Shaping a nanobody against a Geobacteraceae lipoprotein

The starting design is a nanobody that lies across the helices of its target, a putative lipoprotein from Geobacteraceae, and reaches the loop between them. Every structure and binding outcome here comes from computation, not measurement.

Target sequence: MKKSALLMMLFLALATACSSGEDKSKELFQTAQLEENQNNIEHAKQLYKEIVTKYPKSKLAKQAQERLDSL

Starting nanobody: QVQLVESGGGLVQAGGSLRLSCAASGITSSINRMGWYRQAPGKERELVAGINIRDGSTYYADSVKGRFTISRDNAKNTVYLQMNSLKPEDTAVYYCAAYGLGDEPKTYWGQGTQVTVSS

Computed backbone of the complex, before any changes:
């Protein structure tokens, strides 16, 4: 196996992981917003915390932390 | 179109058990969570239990932990709420809910089933 093929496979795995993490953080964030709108604040906080802890590099992690701080 | 139909409610003595069922139709790939809410007379609707239908993870309100169990039959698109050690405080209309995510997130609701727990 040539090193370039292995490196490309590693790059694809990293890209896939980042895309999957953004998809999961988006699902959690939308769910948390629905819960917050329904006055389920404790469950909404749990969901925002999950984004911050499991997906800290997600674009939504900063927004999730801001919601946590204001709740 | 997402449709949710609850069943299994009724009158039960304190300490008894009931099992609620929520039959779902029209479930799309945008639906990732289902759950049970309840509303007692004069109170706001509150989340009781939830389940992620993709990975099976669950959530419970503190007031029902250890007494209620949410579960899902993957083959039937049906979510259950097993309610044990029922208390008069559990008396409410119980609603099935489904969360649709995507461009316009929204919650879908069933019509509700009455649970009455007598002392």
């Amino acid at each position: 196996m040539k090193k370039s093929a292995l490196l490309m496979m590693l790059f694809l795995a990293l890209a896939t992981a980042c895309s999957s993490g953004e998809d999961k953080s988006k699902e959690l964030f939308q769910t948390a917003q629905l819960e917050e709108n329904q006055n389920n604040i404790e469950h909404a906080k749990q969901l925002y915390k999950e984004i911050v802890t499991k997906y800290p590099k997600s674009k939504l992690a900063k927004q999730a932390q801001e919601r946590l701080d204001s709740l | 179109q997402v449709q949710l139909v609850e069943s299994g409610g009724g009158l039960v003595q304190a300490g008894g058990s009931l099992r609620l069922s929520c039959a779902a139709s029209g479930i799309t790939s945008s639906i990732n969570r289902m759950g049970w809410y309840r509303q007692a007379p004069g109170k706001e609707r509150e989340l009781v239990a939830g389940i992620n239908i993709r990975d099976g993870s669950t959530y419970y309100a503190d007031s029902v932990k250890g007494r209620f169990t949410i579960s899902r039959d993957n083959a039937k698109n049906t979510v259950y709420l097993q309610m044990n050690s029922l208390k008069p405080e559990d008396t409410a209309v119980y609603y099935c809910a489904a969360y649709g995510l995507g461009d316009e997130p929204k919650t879908y609701w069933g019509q509700g089933t009455q649970v009455t727990v007598s002392s």

Residues are numbered sequentially along each chain, not by an antibody scheme. The nanobody's third binding loop, CDR3, follows the target helix from Glu27 to Gln38. CDR1 meets target Thr31, CDR2 rests on target His43 and Gln46, and the framework hydrogen-bonds to target Glu35, Asn39 and Asn40. This design is the first running best, and each candidate makes its swaps in the running best of the moment.

What happens with tyrosine in place of Arg33 in CDR1 and methionine in place of Tyr99 in CDR3? Both old residues lean on target Thr31, and Tyr99 also covers target Leu34 and hydrogen-bonds to Glu35. The predicted effect is negative. The candidate has no reliable placement on the target, so contacts cannot explain why.

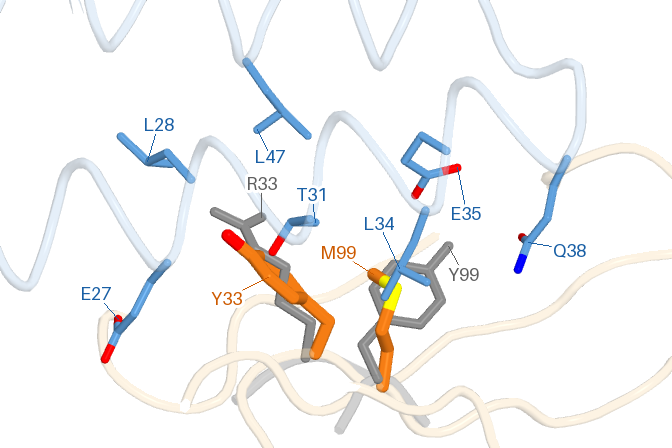
Binder Tyr33 and Met99 overlaid on the earlier pose near target Thr31, Leu34 and Glu35, with old side chains gray, new ones orange and target residues blue. In every panel, a dashed line is a polar contact in that particular model; the description keeps to bonds found in a majority of the models.

How does CDR3 respond to leucine in place of Gly102 and glutamate in place of Pro105? The glycine backbone hydrogen-bonds to target Gln30, and the proline sits against Gln30 and Leu34. This candidate is expected to be a weaker binder. Its position is uncertain, perhaps because glycine and proline help set the loop's shape.

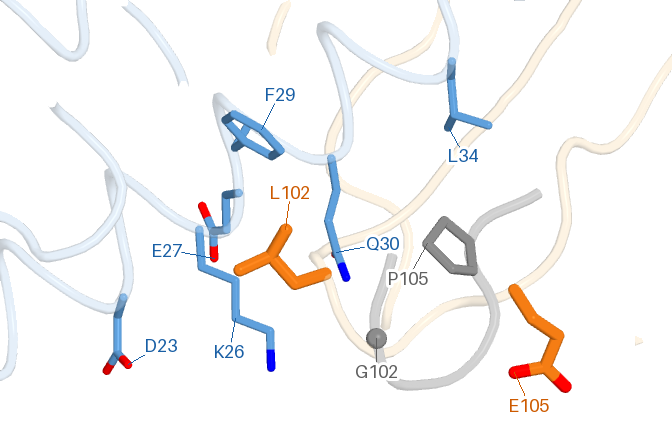
Binder Leu102 and Glu105 overlaid near target Gln30 and Leu34.

What about glycine in place of Arg33 and, in CDR2, tyrosine in place of Arg54? The first arginine contacts target Thr31, while the second grazes target Glu27. The predicted effect is negative, and no dependable arrangement emerges. Losing positive charge beside an acidic residue may contribute.

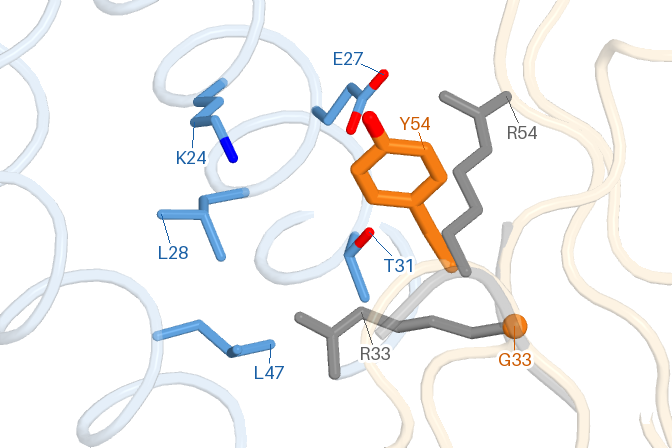
Binder Gly33 and Tyr54 overlaid near target Glu27 and Thr31.

What follows from valine in place of Asn32 in CDR1, with methionine in place of Tyr99? The asparagine skims target Glu27 and Thr31, and the tyrosine spans target Thr31, Leu34 and Glu35. The modelled interface improves, making this the running best. Val32 only brushes Glu27, while Met99 lies against Leu34 and Glu35 without tyrosine's hydrogen bond, and binder Thr107 settles against target Gln38. Flexible, nonpolar methionine may suit the leucine, though neither swap is tested alone.

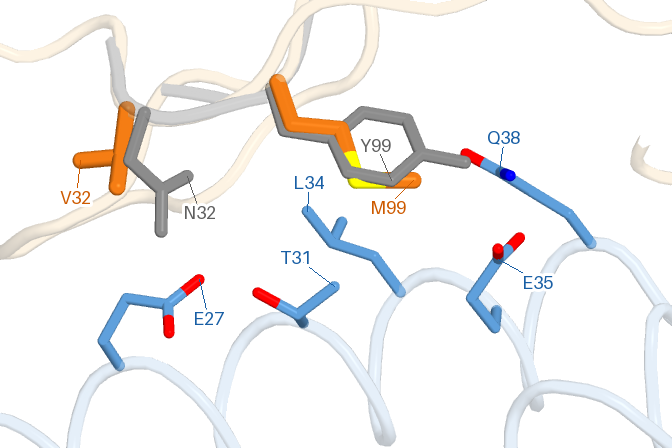
The swaps to Val32 and Met99, with target Glu27, Leu34 and Glu35.

What comes of leucine in place of Gly100 and alanine in place of Pro105? In CDR3, the glycine just reaches target Leu34, and the proline rests on target Gln30 and Leu34. The predicted effect is strongly negative. The nanobody cannot be placed reliably, and losing proline's rigid ring is again a possible cause.

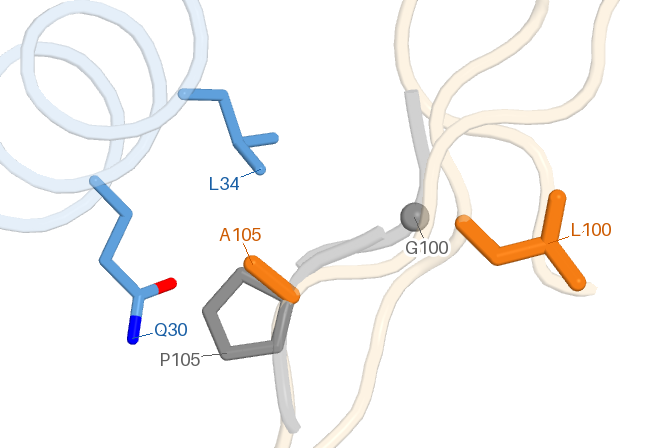
Binder Leu100 and Ala105 overlaid near target Gln30 and Leu34.

How do lysine in place of Arg33 and glutamate in place of Tyr59 fare? The arginine now forms a salt bridge with target Glu27 and a hydrogen bond with Thr31, while the CDR2 tyrosine meets target His43. A much weaker binder is expected, with no settled position. Lysine keeps the charge but may not match arginine's hydrogen bonding, and glutamate lacks an aromatic face.

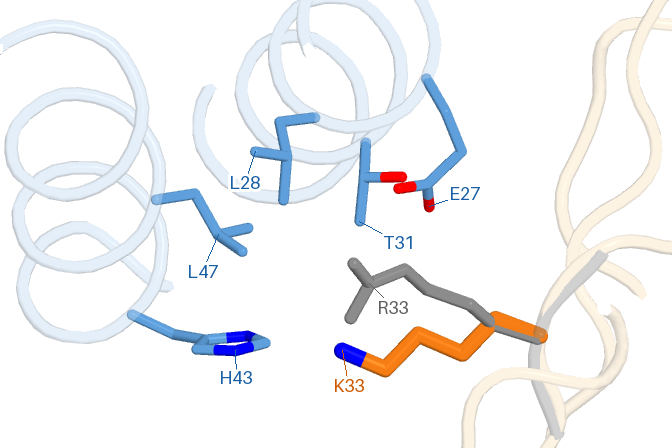
Binder Lys33 overlaid near target Glu27 and Thr31.

And glutamine in place of Arg33, with alanine in place of Pro105? The arginine engages target Glu27 and Thr31, the proline target Gln30 and Leu34. Here the predicted effect is strongly negative. No trustworthy complex emerges; the lost charge, a looser CDR3 or both could be responsible.

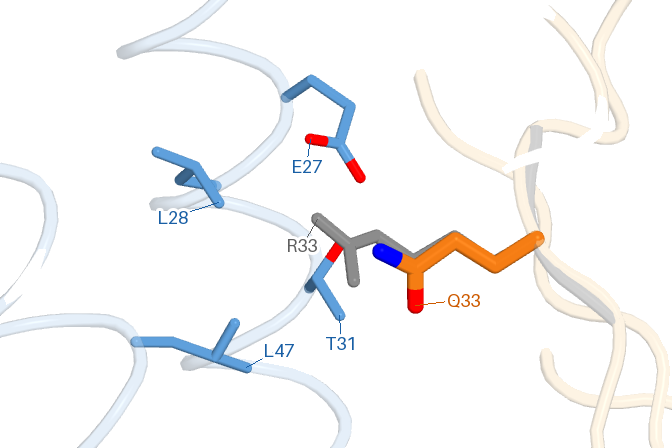
Binder Gln33 overlaid near target Glu27 and Thr31.

What does asparagine in place of Val32 do alongside proline in place of Met99? The valine brushes target Glu27, and the methionine covers target Leu34 and Glu35. The modelled interface deteriorates. Asn32 meets Glu27 more fully, but Pro99 hardly reaches the helix, and binder Arg33 and Thr107 lose packing. Proline is probably too short to fill methionine's space.

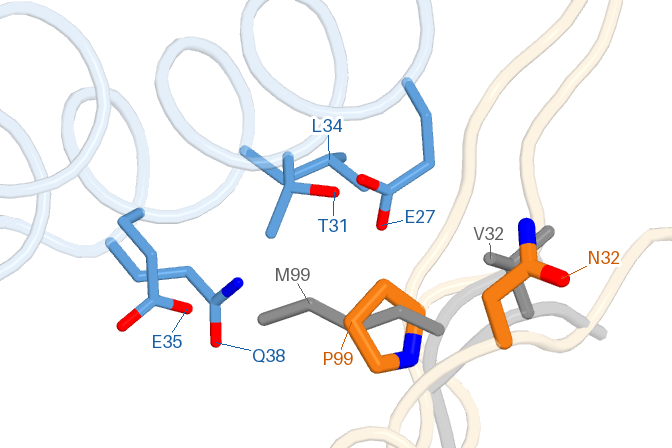
The swaps to Asn32 and Pro99, with target Glu27, Leu34 and Glu35.

What if the nanobody carries threonine in place of Arg33 and aspartate in place of Asn52? The arginine pairs with target Glu27 and bonds to Thr31, while the CDR2 asparagine grazes Glu27. It is expected to be a far weaker binder. Its placement is unresolved, plausibly because a negative charge arrives near Glu27 just as a positive one leaves.

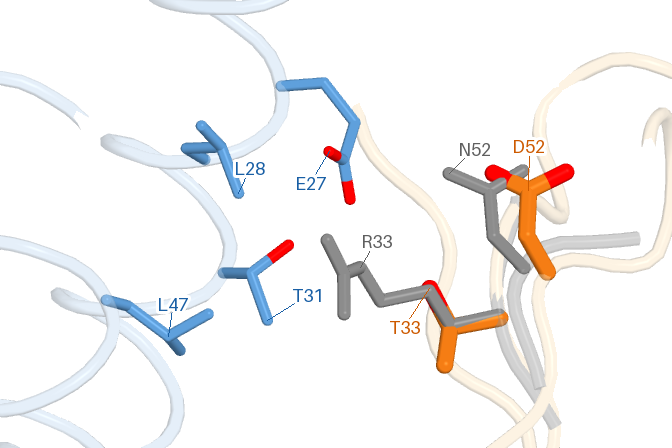
Binder Thr33 and Asp52 overlaid near target Glu27 and Thr31.

What about tyrosine in place of Arg33 and arginine in place of Asn52? The same contacts with target Glu27 and Thr31 are involved. The predicted effect is positive, and both swaps join the running best. Tyr33 lies against target Thr31 and His43, hydrogen-bonding to the latter, and Arg52 forms a salt bridge with target Glu50. Binder Arg54 now meets target Lys24 despite their like charges. Since Tyr33 also appeared in a losing candidate, its value may depend on the new salt bridge.

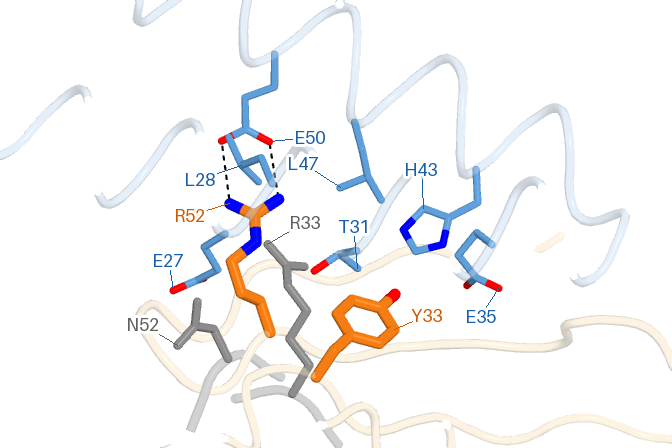
The swaps to Tyr33 and Arg52, with target Thr31, His43 and Glu50.

How does the design take arginine in place of Tyr59 and proline in place of Lys106? The tyrosine rests on target His43 and Gln46, and the CDR3 lysine skims target Leu34. A much weaker binder is predicted, without a clear position. Losing the aromatic ring or constraining the loop could each be to blame.

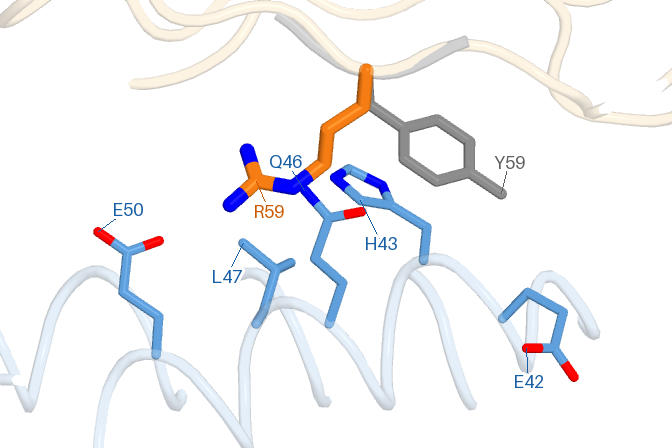
Binder Arg59 overlaid near target His43 and Gln46.

What happens on restoring asparagine in place of Val32 and arginine in place of Tyr33? The valine now presses on target Glu27, and the tyrosine links target Thr31 and His43. The modelled interface deteriorates sharply. Asn32 makes only glancing contact, and Arg33 keeps Thr31 but misses His43, although binder Tyr37 gains a hydrogen bond to target Gln38. With Arg52 present, position 33 may be better served by a ring than by another positive charge.

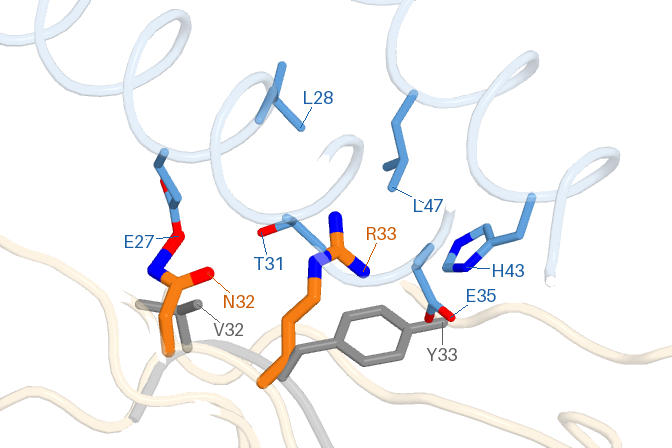
The swaps to Asn32 and Arg33, with target Glu27, Thr31 and His43.

What does asparagine do in place of both Tyr59 and Met99? The tyrosine covers target His43 and Gln46, the methionine target Leu34 and Glu35. The predicted effect is strongly negative. Asn59 retains only His43, and binder Thr107 loses its hold on target Gln38. Asn99 touches Leu34 and hydrogen-bonds to Glu35, and binder Tyr37 bonds to target Asn40, but these polar gains apparently cannot replace the larger side chains' packing.

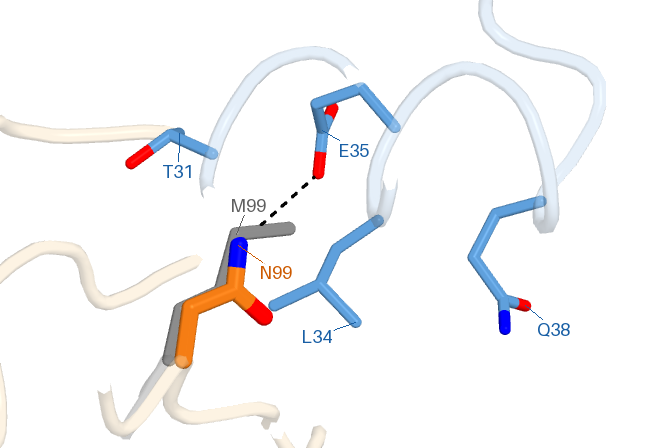
The swap to Asn99, with target Leu34, Glu35 and Gln38.

How do asparagine in place of Val32 and tyrosine in place of Met99 compare at this stage? The valine contacts target Glu27, the methionine target Leu34 and Glu35. This candidate is expected to be a weaker binder. Binder Asn32, Tyr99 and Tyr37 gain hydrogen bonds to target Thr31, Glu35 and Asn40 respectively, yet Thr107 loses its bond and packing with target Gln38. That loss may outweigh the gains.

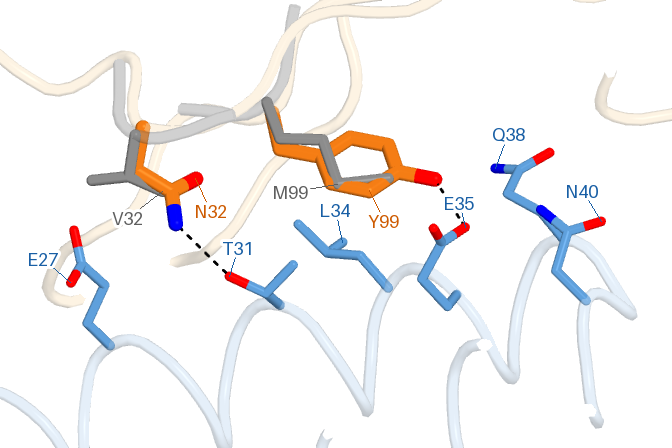
The swaps to Asn32 and Tyr99, with target Thr31, Glu35 and Gln38.

What results from isoleucine in place of Gly100 and valine in place of Leu101? In CDR3, the glycine grazes target Leu34, and the leucine lies on target Glu27 and Gln30. The modelled interface improves, giving a new running best. The new residues touch the same partners, so contacts do not explain the gain. Side chains that branch near the backbone might steady the loop.

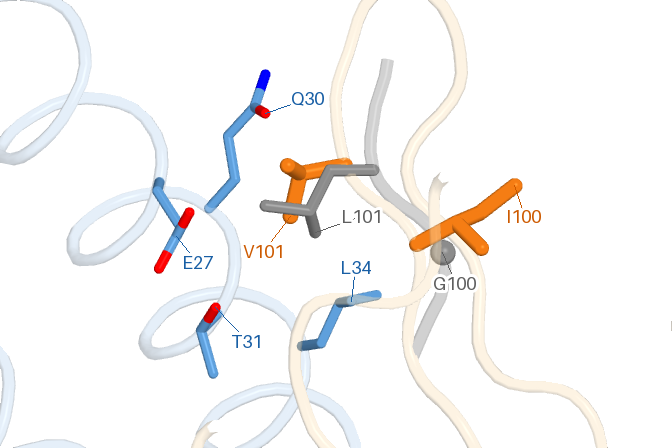
The swaps to Ile100 and Val101, with target Glu27, Gln30 and Leu34.

What about leucine in place of Val32 and serine in place of Arg54? Both old residues meet target Glu27, the arginine through a salt bridge while also lying against target Lys24. The modelled interface deteriorates greatly. Leu32 still reaches Glu27, but Ser54 has no lasting contact, and binder Tyr37 loses packing against target Glu35. The salt bridge probably matters more than any relief from repulsion by Lys24.

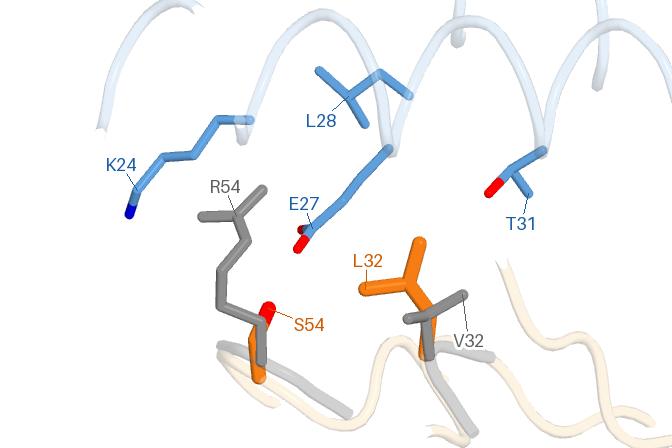
The swaps to Leu32 and Ser54, with target Lys24 and Glu27.

How do valine in place of Tyr33 and glutamate in place of Thr107 fare? The tyrosine spans target Thr31 and His43, and the CDR3 threonine nestles against target Gln38 with a hydrogen bond. The predicted effect is strongly negative, leaving no reliable placement. Valine may be too short to bridge the helices, and glutamate too long for threonine's spot.

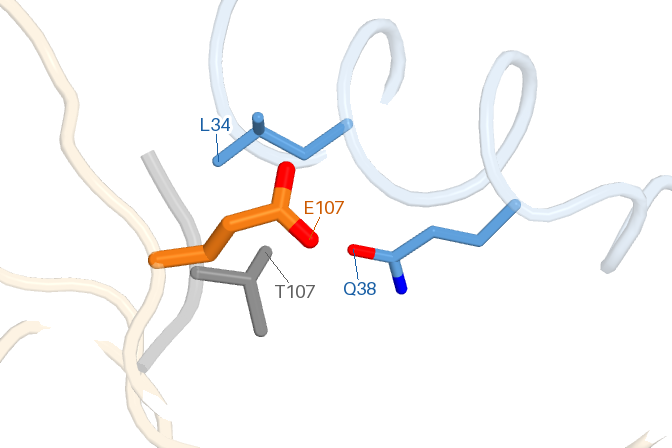
Binder Glu107 overlaid near target Leu34 and Gln38.

The overall best carries Val32, Tyr33, Arg52, Met99, Ile100 and Val101, and is expected to be a much stronger binder than the starting design, with a confidently modelled interface.

Final nanobody: QVQLVESGGGLVQAGGSLRLSCAASGITSSIVYMGWYRQAPGKERELVAGIRIRDGSTYYADSVKGRFTISRDNAKNTVYLQMNSLKPEDTAVYYCAAMIVGDEPKTYWGQGTQVTVSS

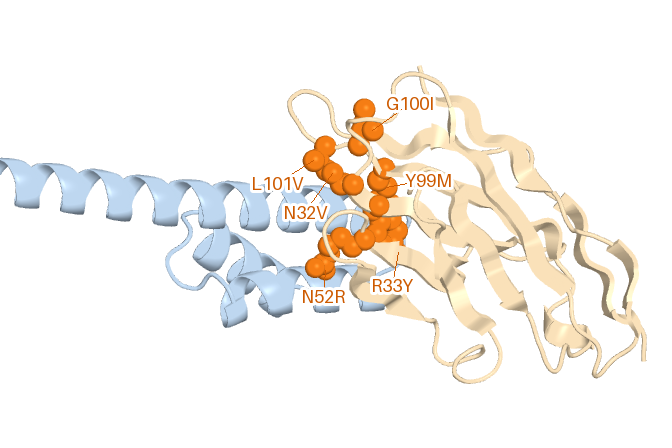
The final complex, with the target pale blue, the binder pale orange and side chains that differ from the start as orange spheres.

The predictions favor nonpolar packing along one target helix: binder Val32 and Val101 at target Glu27, Met99 over target Leu34 and Glu35, and Pro105 against target Gln30 and Leu34. They favor aromatic rings at binder positions 33 and 59 around target His43, and arginines at 52 and 54 facing target Glu50 and Glu27. Hydrogen bonds from binder Gly102 to target Gln30, from the small, polar Thr107 to target Gln38, and from the unchanged framework complete the interface.

Because the swaps come in pairs, each preference is an inference. With that caution, the predictions disfavor shrinking binder positions 33, 59 or 99, replacing Pro105, leaving target Glu27 without a positive partner, and adding hydrogen bonds at the cost of the grip on target Gln38.